# Nanobody side chains against a DeoR-type protein

The target is an HTH deoR-type domain-containing protein from Erysipelotrichaceae, possibly just one domain of it: MLTEERHQKLLNLVNTNQTVSTQELVDHLDTSESTLRRDLLELESKGLLWRIRGGAKARNIAGMNDNDSRVSARRTHNAPEKKKMAEFASQLIEPGDTVYIDGGTSTEFLIEQIQQKDAFYITNAIFHANKLAAKGFSVSLVGGQYKGVTETIIGEEACEFLGKYNFSIGFFGTNGVSQSGFTTPDISEGMLKRKAISRCQKSYVLADPSKFHLQQRVTFANPEDCTVITTKSADDLEGVIDMIALDKQQRKPA

The starting nanobody, numbered sequentially along its chain, is: QVQLQESGGGLVQAGGSLRLSCAASGTISSNSRMGWYRQAPGKERELVASIKGISQIIYADSVKGRFTISRDNAKNTVYLQMNSLKPEDTAVYYCAVRNMSDDIFEEDLLYWGQGTQVTVSS

Predicted structure:
């Protein structure tokens, strides 16, 4: 069977069933798991399906999820809190650091506060890259598929790009923080966030309290994988997540 | 493969101190998370403390202020200083290393030590 024919059959199965397991695809396509894994990676990179745990999901273009609110609307939400967190986070960057900065509105405020020009910055966000370059900083933009809603780069090629780096420090946004960890509504954003976090020596999530006790569709990191920078912590989360709470100087003593 | 060897357990009176050490064989990433878990008879294994790198630390609420975790990456060794020990701290203490998978579809790699007994008498 030609690769193009196999891909078309794979896409037909995924689009017909909406969600298919790896085993279902193996059975229907009479191919190896290793071949199928490669096919799924390629088809996702082309934006033709979503890979999920143990299988694949149809890309629902007509039902695109509004949980990824437009960037401009999110920019004004909780701005005083985001500014306070950004001021603290910017002070964590040291000369010689290789810094990853995730896309998102919380990290936009971080870009505004950054003063360390002797560090090397990498980002998947167009706005962040433009702003850092305009400030005279050394910046690399992750290459890959452009996601217009968030103005970020995502996908397999973006993950491969990140795999070539070792970051001394990384800063991330999240759509939810709970005892189960850090979550986002979009699998492709989750894949990239996880890849970047795995390459960081130190990982910080900037999350105001409105993100607490929310659990979105995709878990991209476990509670222990990142330190949260926030204004006020939550007692139940402090037992499982390292938190820096900025209001009243209160990271409470252990 | 990573192999873990705990040391420093034993019997101590309430209010006393112990220092646990865990040496890892082979090379582990500085990005890995090393930590201590404990299991008392009839209870589930629970996190005590863990550290990523040398600075990103989590403590269980029951040990905050009494226990201190630290890590020497050059020696691939994690330490747990346990002060103000209580009978409730009596358990087998296990060292663990967790390497975060870089693929959301793959499980993290998790390695366990054999455990060391800590007994706190009243």
């Amino acid at each position: 069977m030609l690769t193009e024919e196999r891909h078309q059959k794979l896409l037909n199965l995924v689009n017909t069933n909406q969600t298919v397991s790896t085993q279902e695809l193996v059975d229907h396509l009479d191919t190896s798991e290793s071949t199928l894994r490669r096919d799924l990676l390629e088809l996702e990179s082309k934006g033709l399906l979503w890979r999920i745990r143990g299988g694949a999901k149809a890309r629902n273009i007509a039902g695109m999820n509004d949980n990824d609110s437009r960037v401009s609307a999110r920019r004004t939400h909780n701005a005083p809190e985001k500014k306070k967190m950004a001021e603290f986070a910017s002070q964590l960057i040291e000369p010689g650091d290789t810094v990853y900065i995730d896309g998102g509105t919380s990290t936009e405020f971080l870009i505004e506060q950054i003063q360390q020009k002797d560090a090397f910055y990498i980002t998947n966000a167009i706005f962040h890259a433009n702003k850092l370059a305009a400030k005279g900083f050394s910046v690399s933009l992750v290459g890959g598929q452009y996601k217009g809603v968030t103005e970020t780069i995502i996908g397999e090629e973006a993950c491969e790009f990140l795999g070539k780096y070792n970051f001394s420090i990384g800063f991330f946004g999240t759509n939810g923080v709970s005892q189960s960890g850090f979550t986002t509504p979009d699998i492709s954003e989750g894949m990239l966030k996880r890849k970047a976090i795995s390459r960081c020596q130190k990982s910080y999530v900037l999350a105001d309290p409105s993100k607490f006790h929310l659990q979105q569709r995709v878990t991209f990191a476990n509670p222990e994988d990142c330190t949260v920078i926030t204004t006020k912590s939550a007692d139940d989360l402090e037992g499982v997540i390292d938190m820096i709470a900025l209001d009243k100087q209160q990271r409470k003593p252990a | 493969q990573v192999q873990l060897q705990e040391s420093g357990g034993g019997l101590v009176q309430a209010g006393g101190s112990l220092r646990l050490s865990c040496a890892a064989s082979g090379t582990i990433s500085s990005n890995s998370r090393m930590g201590w878990y404990r299991q008392a008879p009839g209870k589930e294994r629970e996190l005590v403390a863990s550290i990523k790198g040398i600075s990103q630390i989590i403590y269980a609420d029951s040990v905050k202020g009494r226990f201190t975790i630290s890590r020497d990456n050059a020696k691939n060794t994690v330490y747990l200083q346990m002060n103000s020990l209580k009978p409730e701290d009596t358990a087998v203490y296990y060292c663990a290393v967790r390497n975060m998978s870089d693929d959301i579809f793959e499980e993290d790699l998790l390695y366990w030590g054999q455990g060391t007994q800590v007994t706190v008498s009243s």

All structures and binding changes here are computational predictions, unconfirmed by measurement.

## The CDR3 loop and a CDR2 position

Candidate 1. In the starting design, the first parent, binder Arg98 forms a salt bridge with target Glu224, and binder Phe105 grazes target Met191. How would p.Arg98Lys/p.Phe105Leu change the interaction?

Prediction: It would weaken it. Lys98 keeps the bridge, while Leu105 makes no lasting contact. Losing the aromatic ring may matter, but the changes are not separated.

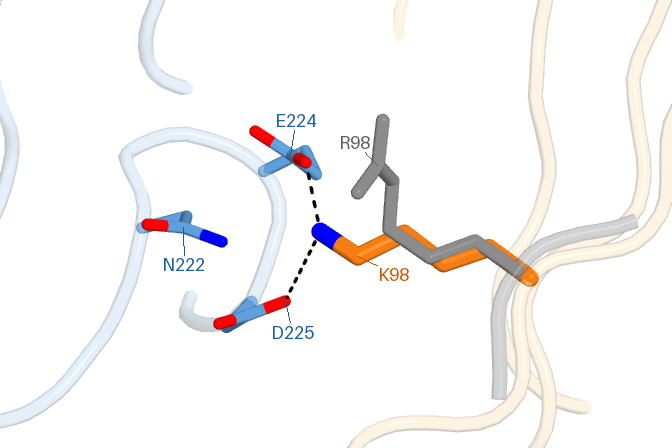
The p.Arg98Lys change near target Asn222, Glu224 and Asp225, with the old side chain gray, the new one orange and target residues blue. Each close-up shows one of several predicted models, with close polar atoms joined by dashes; some don't hold up in repeat predictions, and the text doesn't count them.

Candidate 2. Binder Asp108 makes a salt bridge with target Arg194 and a hydrogen bond with target Asn222. What happens to binding with p.Asp108Ala?

Prediction: Binding drops sharply, and no reliable complex emerges. A methyl group can supply neither interaction, so this carboxylate is probably an anchor.

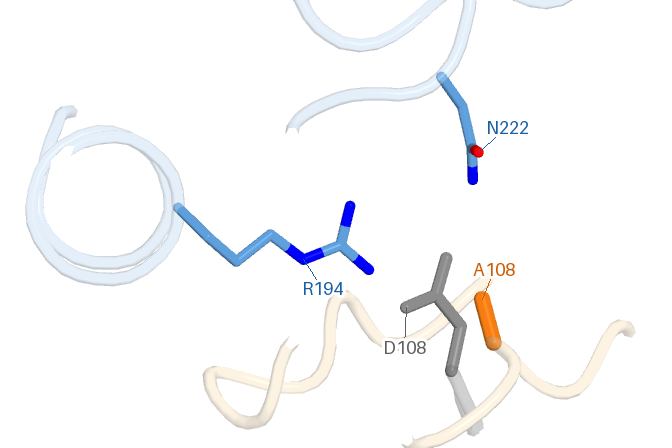
The p.Asp108Ala change near target Arg194 and Asn222.

Candidate 3. Binder Ser50, in CDR2, has no stable contact, and Phe105 only brushes target Met191. Would you expect p.Ser50Tyr/p.Phe105Tyr to help the binder engage?

Prediction: No, it should hinder engagement severely, leaving the placement uncertain. The original contacts do not explain this, though a bulky ring replacing serine might crowd neighbouring loops.

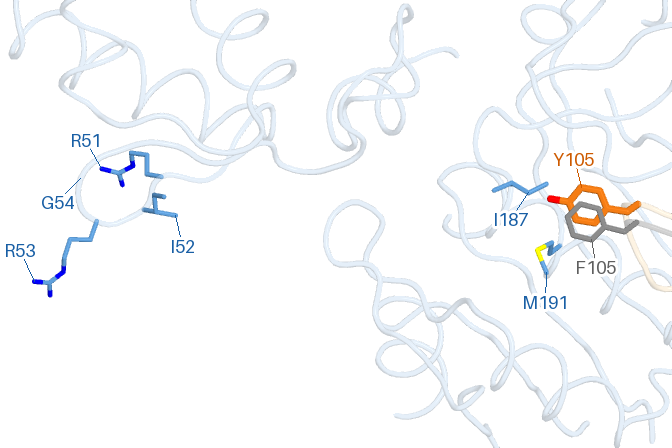
The p.Phe105Tyr change near target Arg51 to Gly54, Ile187 and Met191.

Candidate 4. Binder Arg98 pairs with target Glu224, and binder Asp108 with target Arg194 and Asn222. How would p.Arg98Lys/p.Asp108Val alter the interaction?

Prediction: It would weaken it greatly, with no dependable binding geometry. Valine, like alanine, lacks the carboxylate, which is probably explanation enough.

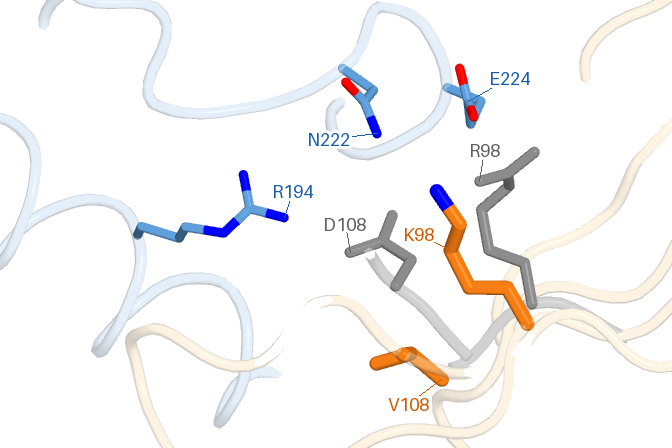
The p.Arg98Lys/p.Asp108Val changes on the parent's pose, near target Arg194, Asn222 and Glu224.

## CDR2 and the surface around target Thr227

Candidate 5. Binder Gln56 rests on target Lys202 and hydrogen-bonds to target Thr227 and the Ser203 backbone. Binder Ile58 lies against target Glu224, Val240 and Asp242. What does p.Gln56Asn/p.Ile58Leu do to binding?

Prediction: Binding increases, and this becomes the parent. The shorter Asn56 keeps the Thr227 bond and trades its other partners for target Asp242. Leu58 adds target Ile241, while binder Ile104 loses touch with target Met191. Leucine's branch, farther from the backbone, may fit better, although either change could contribute.

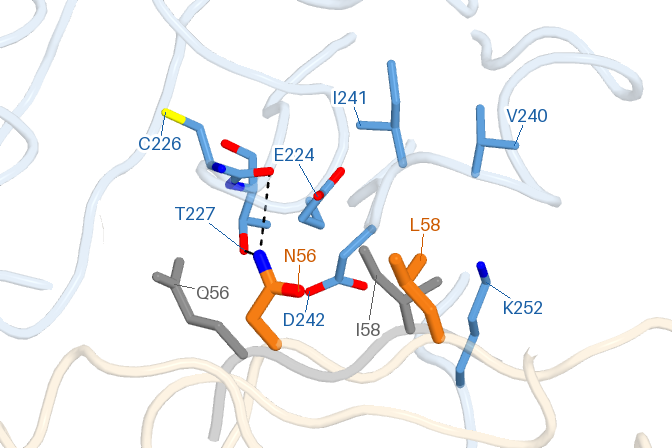
The p.Gln56Asn/p.Ile58Leu changes near target Glu224, Thr227 and Val240 to Asp242.

Candidate 6. Binder Asn56 contacts target Thr227 and Asp242, and binder Ile57 just reaches Asp242. Should p.Asn56His/p.Ile57Asp help engagement?

Prediction: No, it should hinder it badly, and the complex becomes uncertain. Histidine may disrupt the hydrogen bond, or the new acid may repel target Asp242.

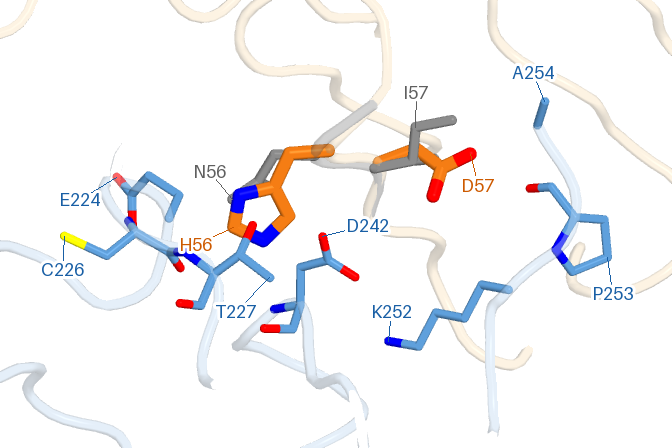
The p.Asn56His/p.Ile57Asp changes on the parent's pose, near target Glu224, Thr227 and Asp242.

## The target helix around Arg194 and nearby surfaces

Candidate 7. The backbone of binder Ser101 hydrogen-bonds to target Arg194, and binder Ile104 nestles against target Ile187, Gly190, Arg194 and Phe220. How would p.Ser101Gln/p.Ile104Gln affect the interaction?

Prediction: It would weaken it greatly, leaving no trustworthy pose. An amide probably suits that largely nonpolar patch poorly, and extra bulk at 101 could also disturb the loop.

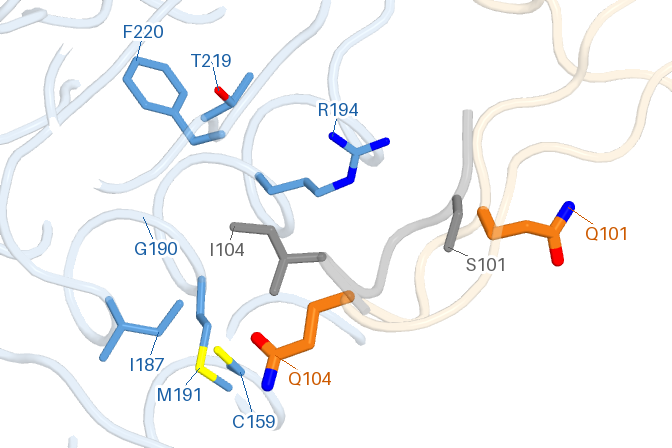
The p.Ser101Gln/p.Ile104Gln changes on the parent's pose, near target Ile187, Gly190, Arg194 and Phe220.

Candidate 8. Binder Asn31, in CDR1, hydrogen-bonds to the backbone of target Ser198 and Cys200 and lies against Cys200 and Gln201. Binder Ser101 bonds through its backbone to target Arg194. What happens with p.Asn31Asp/p.Ser101Asp?

Prediction: Binding falls steeply, with no convincing placement. Aspartate cannot donate hydrogen bonds to backbone carbonyls as asparagine can, a plausible cause, though Asp101 may share responsibility.

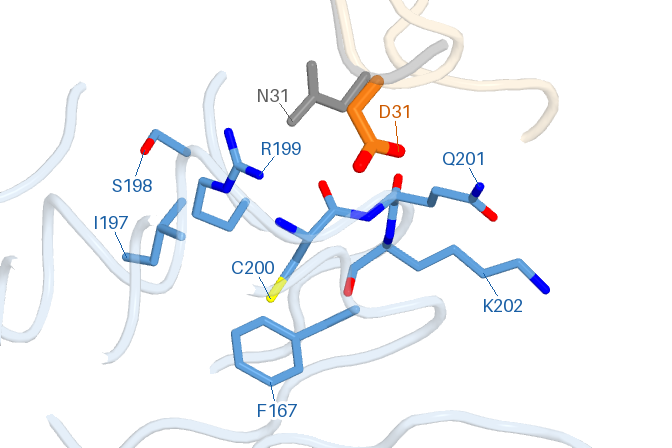
The p.Asn31Asp change on the parent's pose, near target Ser198, Cys200 and Gln201.

Candidate 9. Binder Tyr59, in CDR2, skims target Gly239. Would you expect p.Tyr59Trp to help?

Prediction: No, engagement seems unaffected, and the parent stays. Trp59 finds no consistent partner, suggesting that this position contributes little.

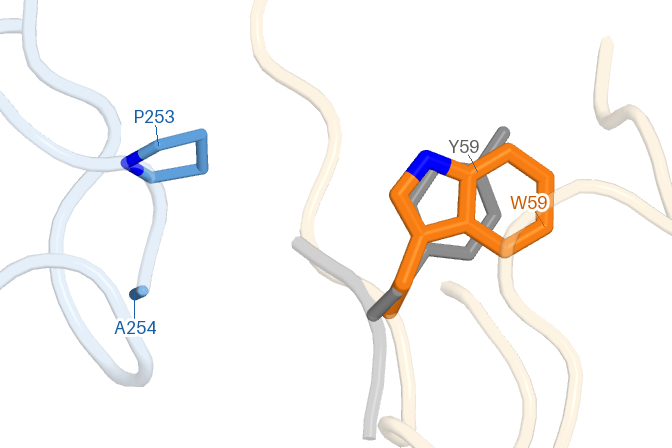
The p.Tyr59Trp change near target Pro253 and Ala254.

Candidate 10. Binder Ile104 sits against target Ile187, Gly190, Arg194 and Phe220. Binder Asp108 holds target Arg194 and Asn222, close to the like-charged target Asp225. How would p.Ile104Val/p.Asp108Asn change the interaction?

Prediction: It would weaken it drastically, with no reliable geometry. Asparagine would relieve the repulsion but forfeit the salt bridge, and valine may underfill the patch. Every replacement of Asp108 so far points to a need for its charge.

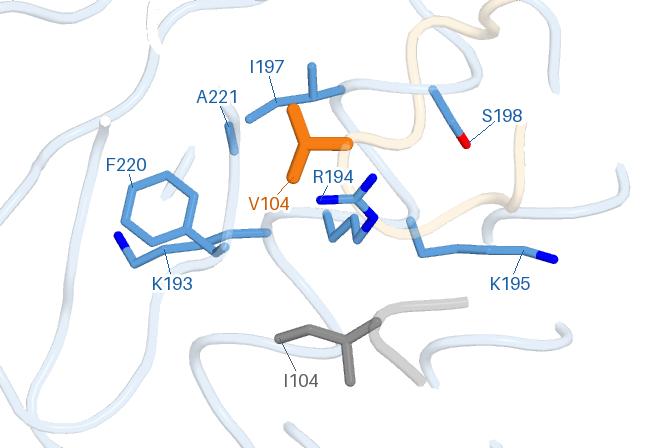
The p.Ile104Val change on the parent's pose, near target Arg194, Ile197 and Phe220.

Candidate 11. Binder Asp102 lies against target Lys195 in a salt bridge, and binder Ile104 covers the patch by target Phe220. What follows from p.Asp102Tyr/p.Ile104Val?

Prediction: Binding decreases sharply, and the arrangement is unresolved. Tyrosine removes a complementary charge and valine removes a packing carbon, so either could be responsible.

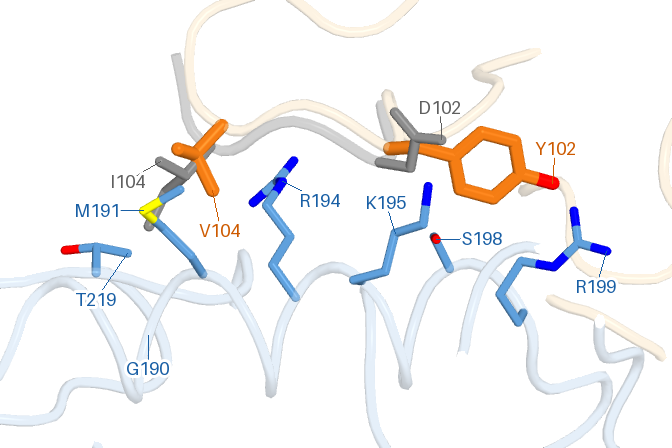
The p.Asp102Tyr/p.Ile104Val changes on the parent's pose, near target Gly190, Arg194 and Lys195.

Candidate 12. Binder Asp102 has target Lys195 as its only partner. Would p.Asp102Glu help engagement?

Prediction: Yes, it should help, and this becomes the parent. Glu102 keeps Lys195, touches target Ser198 and adds a salt bridge to target Arg199. The extra methylene apparently lets one carboxylate reach basic residues on successive helical turns.

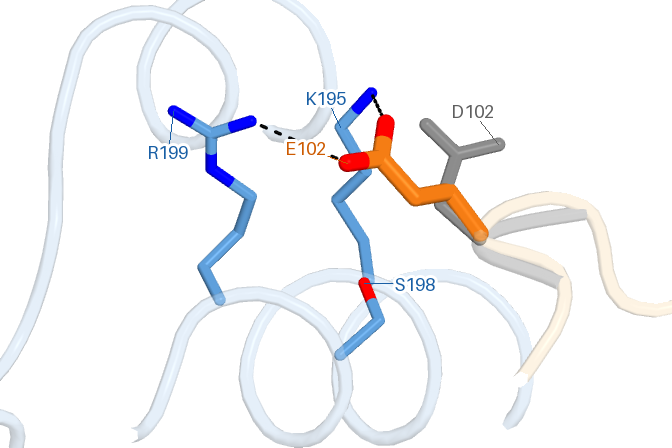
The p.Asp102Glu change near target Lys195, Ser198 and Arg199.

## The acidic target loop and the interface rim

Candidate 13. Binder Arg98 bridges to target Glu224, while binder Leu110 has no persistent contact. How would p.Arg98Lys/p.Leu110Tyr change the interaction?

Prediction: It would strengthen it, making this the parent. Lys98 now pairs with both target Glu224 and Asp225, and Tyr110 grazes Glu224. The second bridge may help, but lysine did not form it in candidate 1, so its surroundings probably matter and neither change earns sole credit.

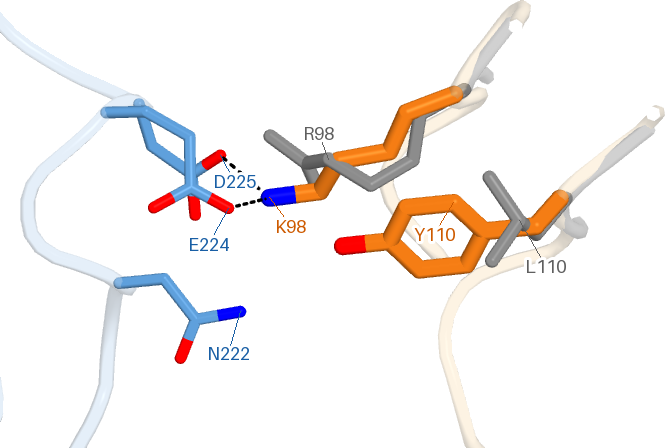
The p.Arg98Lys/p.Leu110Tyr changes near target Asn222, Glu224 and Asp225, with the earlier binder overlaid on the new pose.

Candidate 14. Binder Asp103 brushes target Arg194, and binder Phe105 now rests on target Ile187 and Met191. What happens with p.Asp103Asn/p.Phe105Tyr?

Prediction: Binding stays about the same, and the parent is kept. Asn103 still brushes Arg194, and Tyr105 retains only Ile187. This tolerance suggests that Tyr50 was the larger problem in candidate 3, although the parents differ.

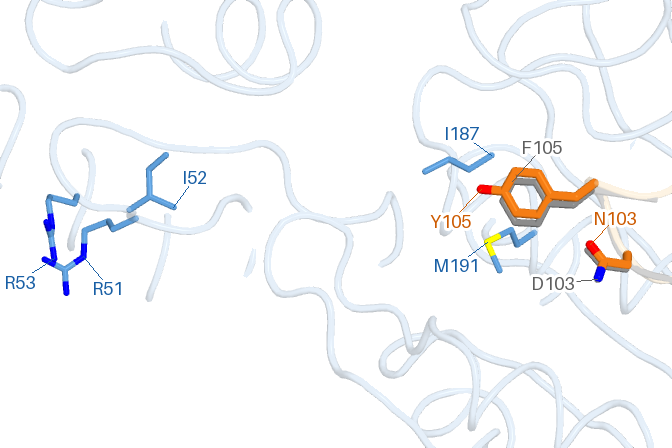
The p.Asp103Asn/p.Phe105Tyr changes near target Arg51 to Arg53, Ile187 and Met191.

Candidate 15. Binder Leu58 touches target Glu224, Val240, Ile241 and Asp242. Would you expect p.Leu58Ile to help?

Prediction: No, it should hinder engagement. Ile58 loses Ile241 and Asp242, although binder Glu102 gains packing against target Arg199. Since the two side chains are isomers, shape is the likely cause, supporting a role for leucine in candidate 5.

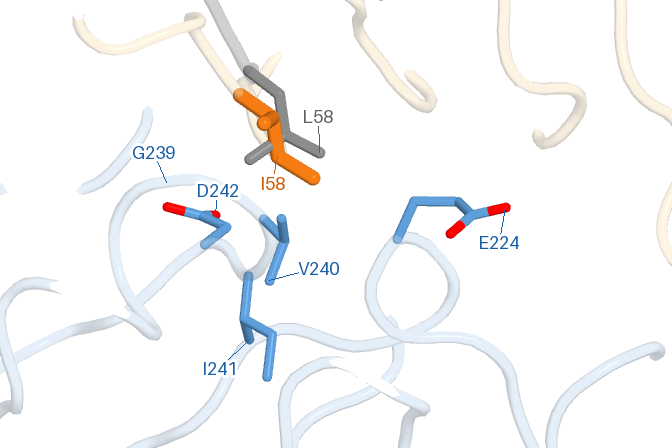
The p.Leu58Ile change near target Glu224 and Gly239 to Asp242.

Candidate 16. Binder Ser30, in CDR1, makes no lasting contact, and binder Asp103 lightly touches target Arg194. How would p.Ser30Phe/p.Asp103Asn affect the interaction?

Prediction: It likely would not change it, so the parent stands. Phe30 settles against target Asn166, Cys200 and Gln201, and Asn103 keeps its light touch. Covering this mostly polar rim with a ring may bring little benefit.

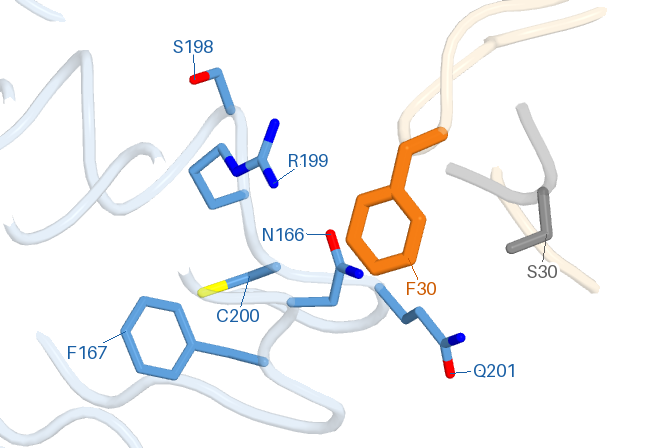
The p.Ser30Phe change near target Asn166, Cys200 and Gln201, with the earlier binder overlaid on the new pose.

## What the target asks of a binder

The best design is candidate 13, carrying p.Gln56Asn/p.Ile58Leu/p.Arg98Lys/p.Asp102Glu/p.Leu110Tyr. It has a confidently modelled interface and is predicted to bind far better than the start.

Its sequence is: QVQLQESGGGLVQAGGSLRLSCAASGTISSNSRMGWYRQAPGKERELVASIKGISNILYADSVKGRFTISRDNAKNTVYLQMNSLKPEDTAVYYCAVKNMSEDIFEEDLYYWGQGTQVTVSS

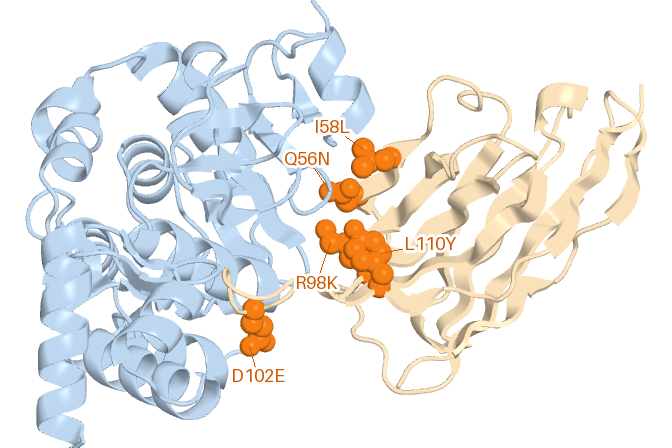
The whole final complex, with the target pale blue, the binder pale orange and side chains that differ from the start as orange spheres.

The predictions favor a CDR3 that matches the target's charges: Asp108 for target Arg194 and Asn222, the longer Glu102 for target Lys195 and Arg199, and a positive residue at 98 for target Glu224 and Asp225, here lysine accompanied by Tyr110. Nonpolar packing comes from binder Ile104 by target Phe220, binder Phe105 on target Ile187 and Met191, and the untested binder Met100 against target Arg194, Ile197 and Ser198.

In CDR2 they favor Leu58 against target Val240 to Asp242, alongside Asn56 bonding to target Thr227. Binder Asn31, Arg33 and Lys52 supply hydrogen bonds to the target backbone.

They argue most clearly against removing the charge at binder position 108 or restoring isoleucine at 58. Paired changes also caution against a smaller or polar residue at 104, a larger one at 50 or 101, acids at 31 or 57, histidine at 56, and tyrosine at 102. Binder positions 30, 59 and 103 appear tolerant, but the changes tried there bring no predicted gain.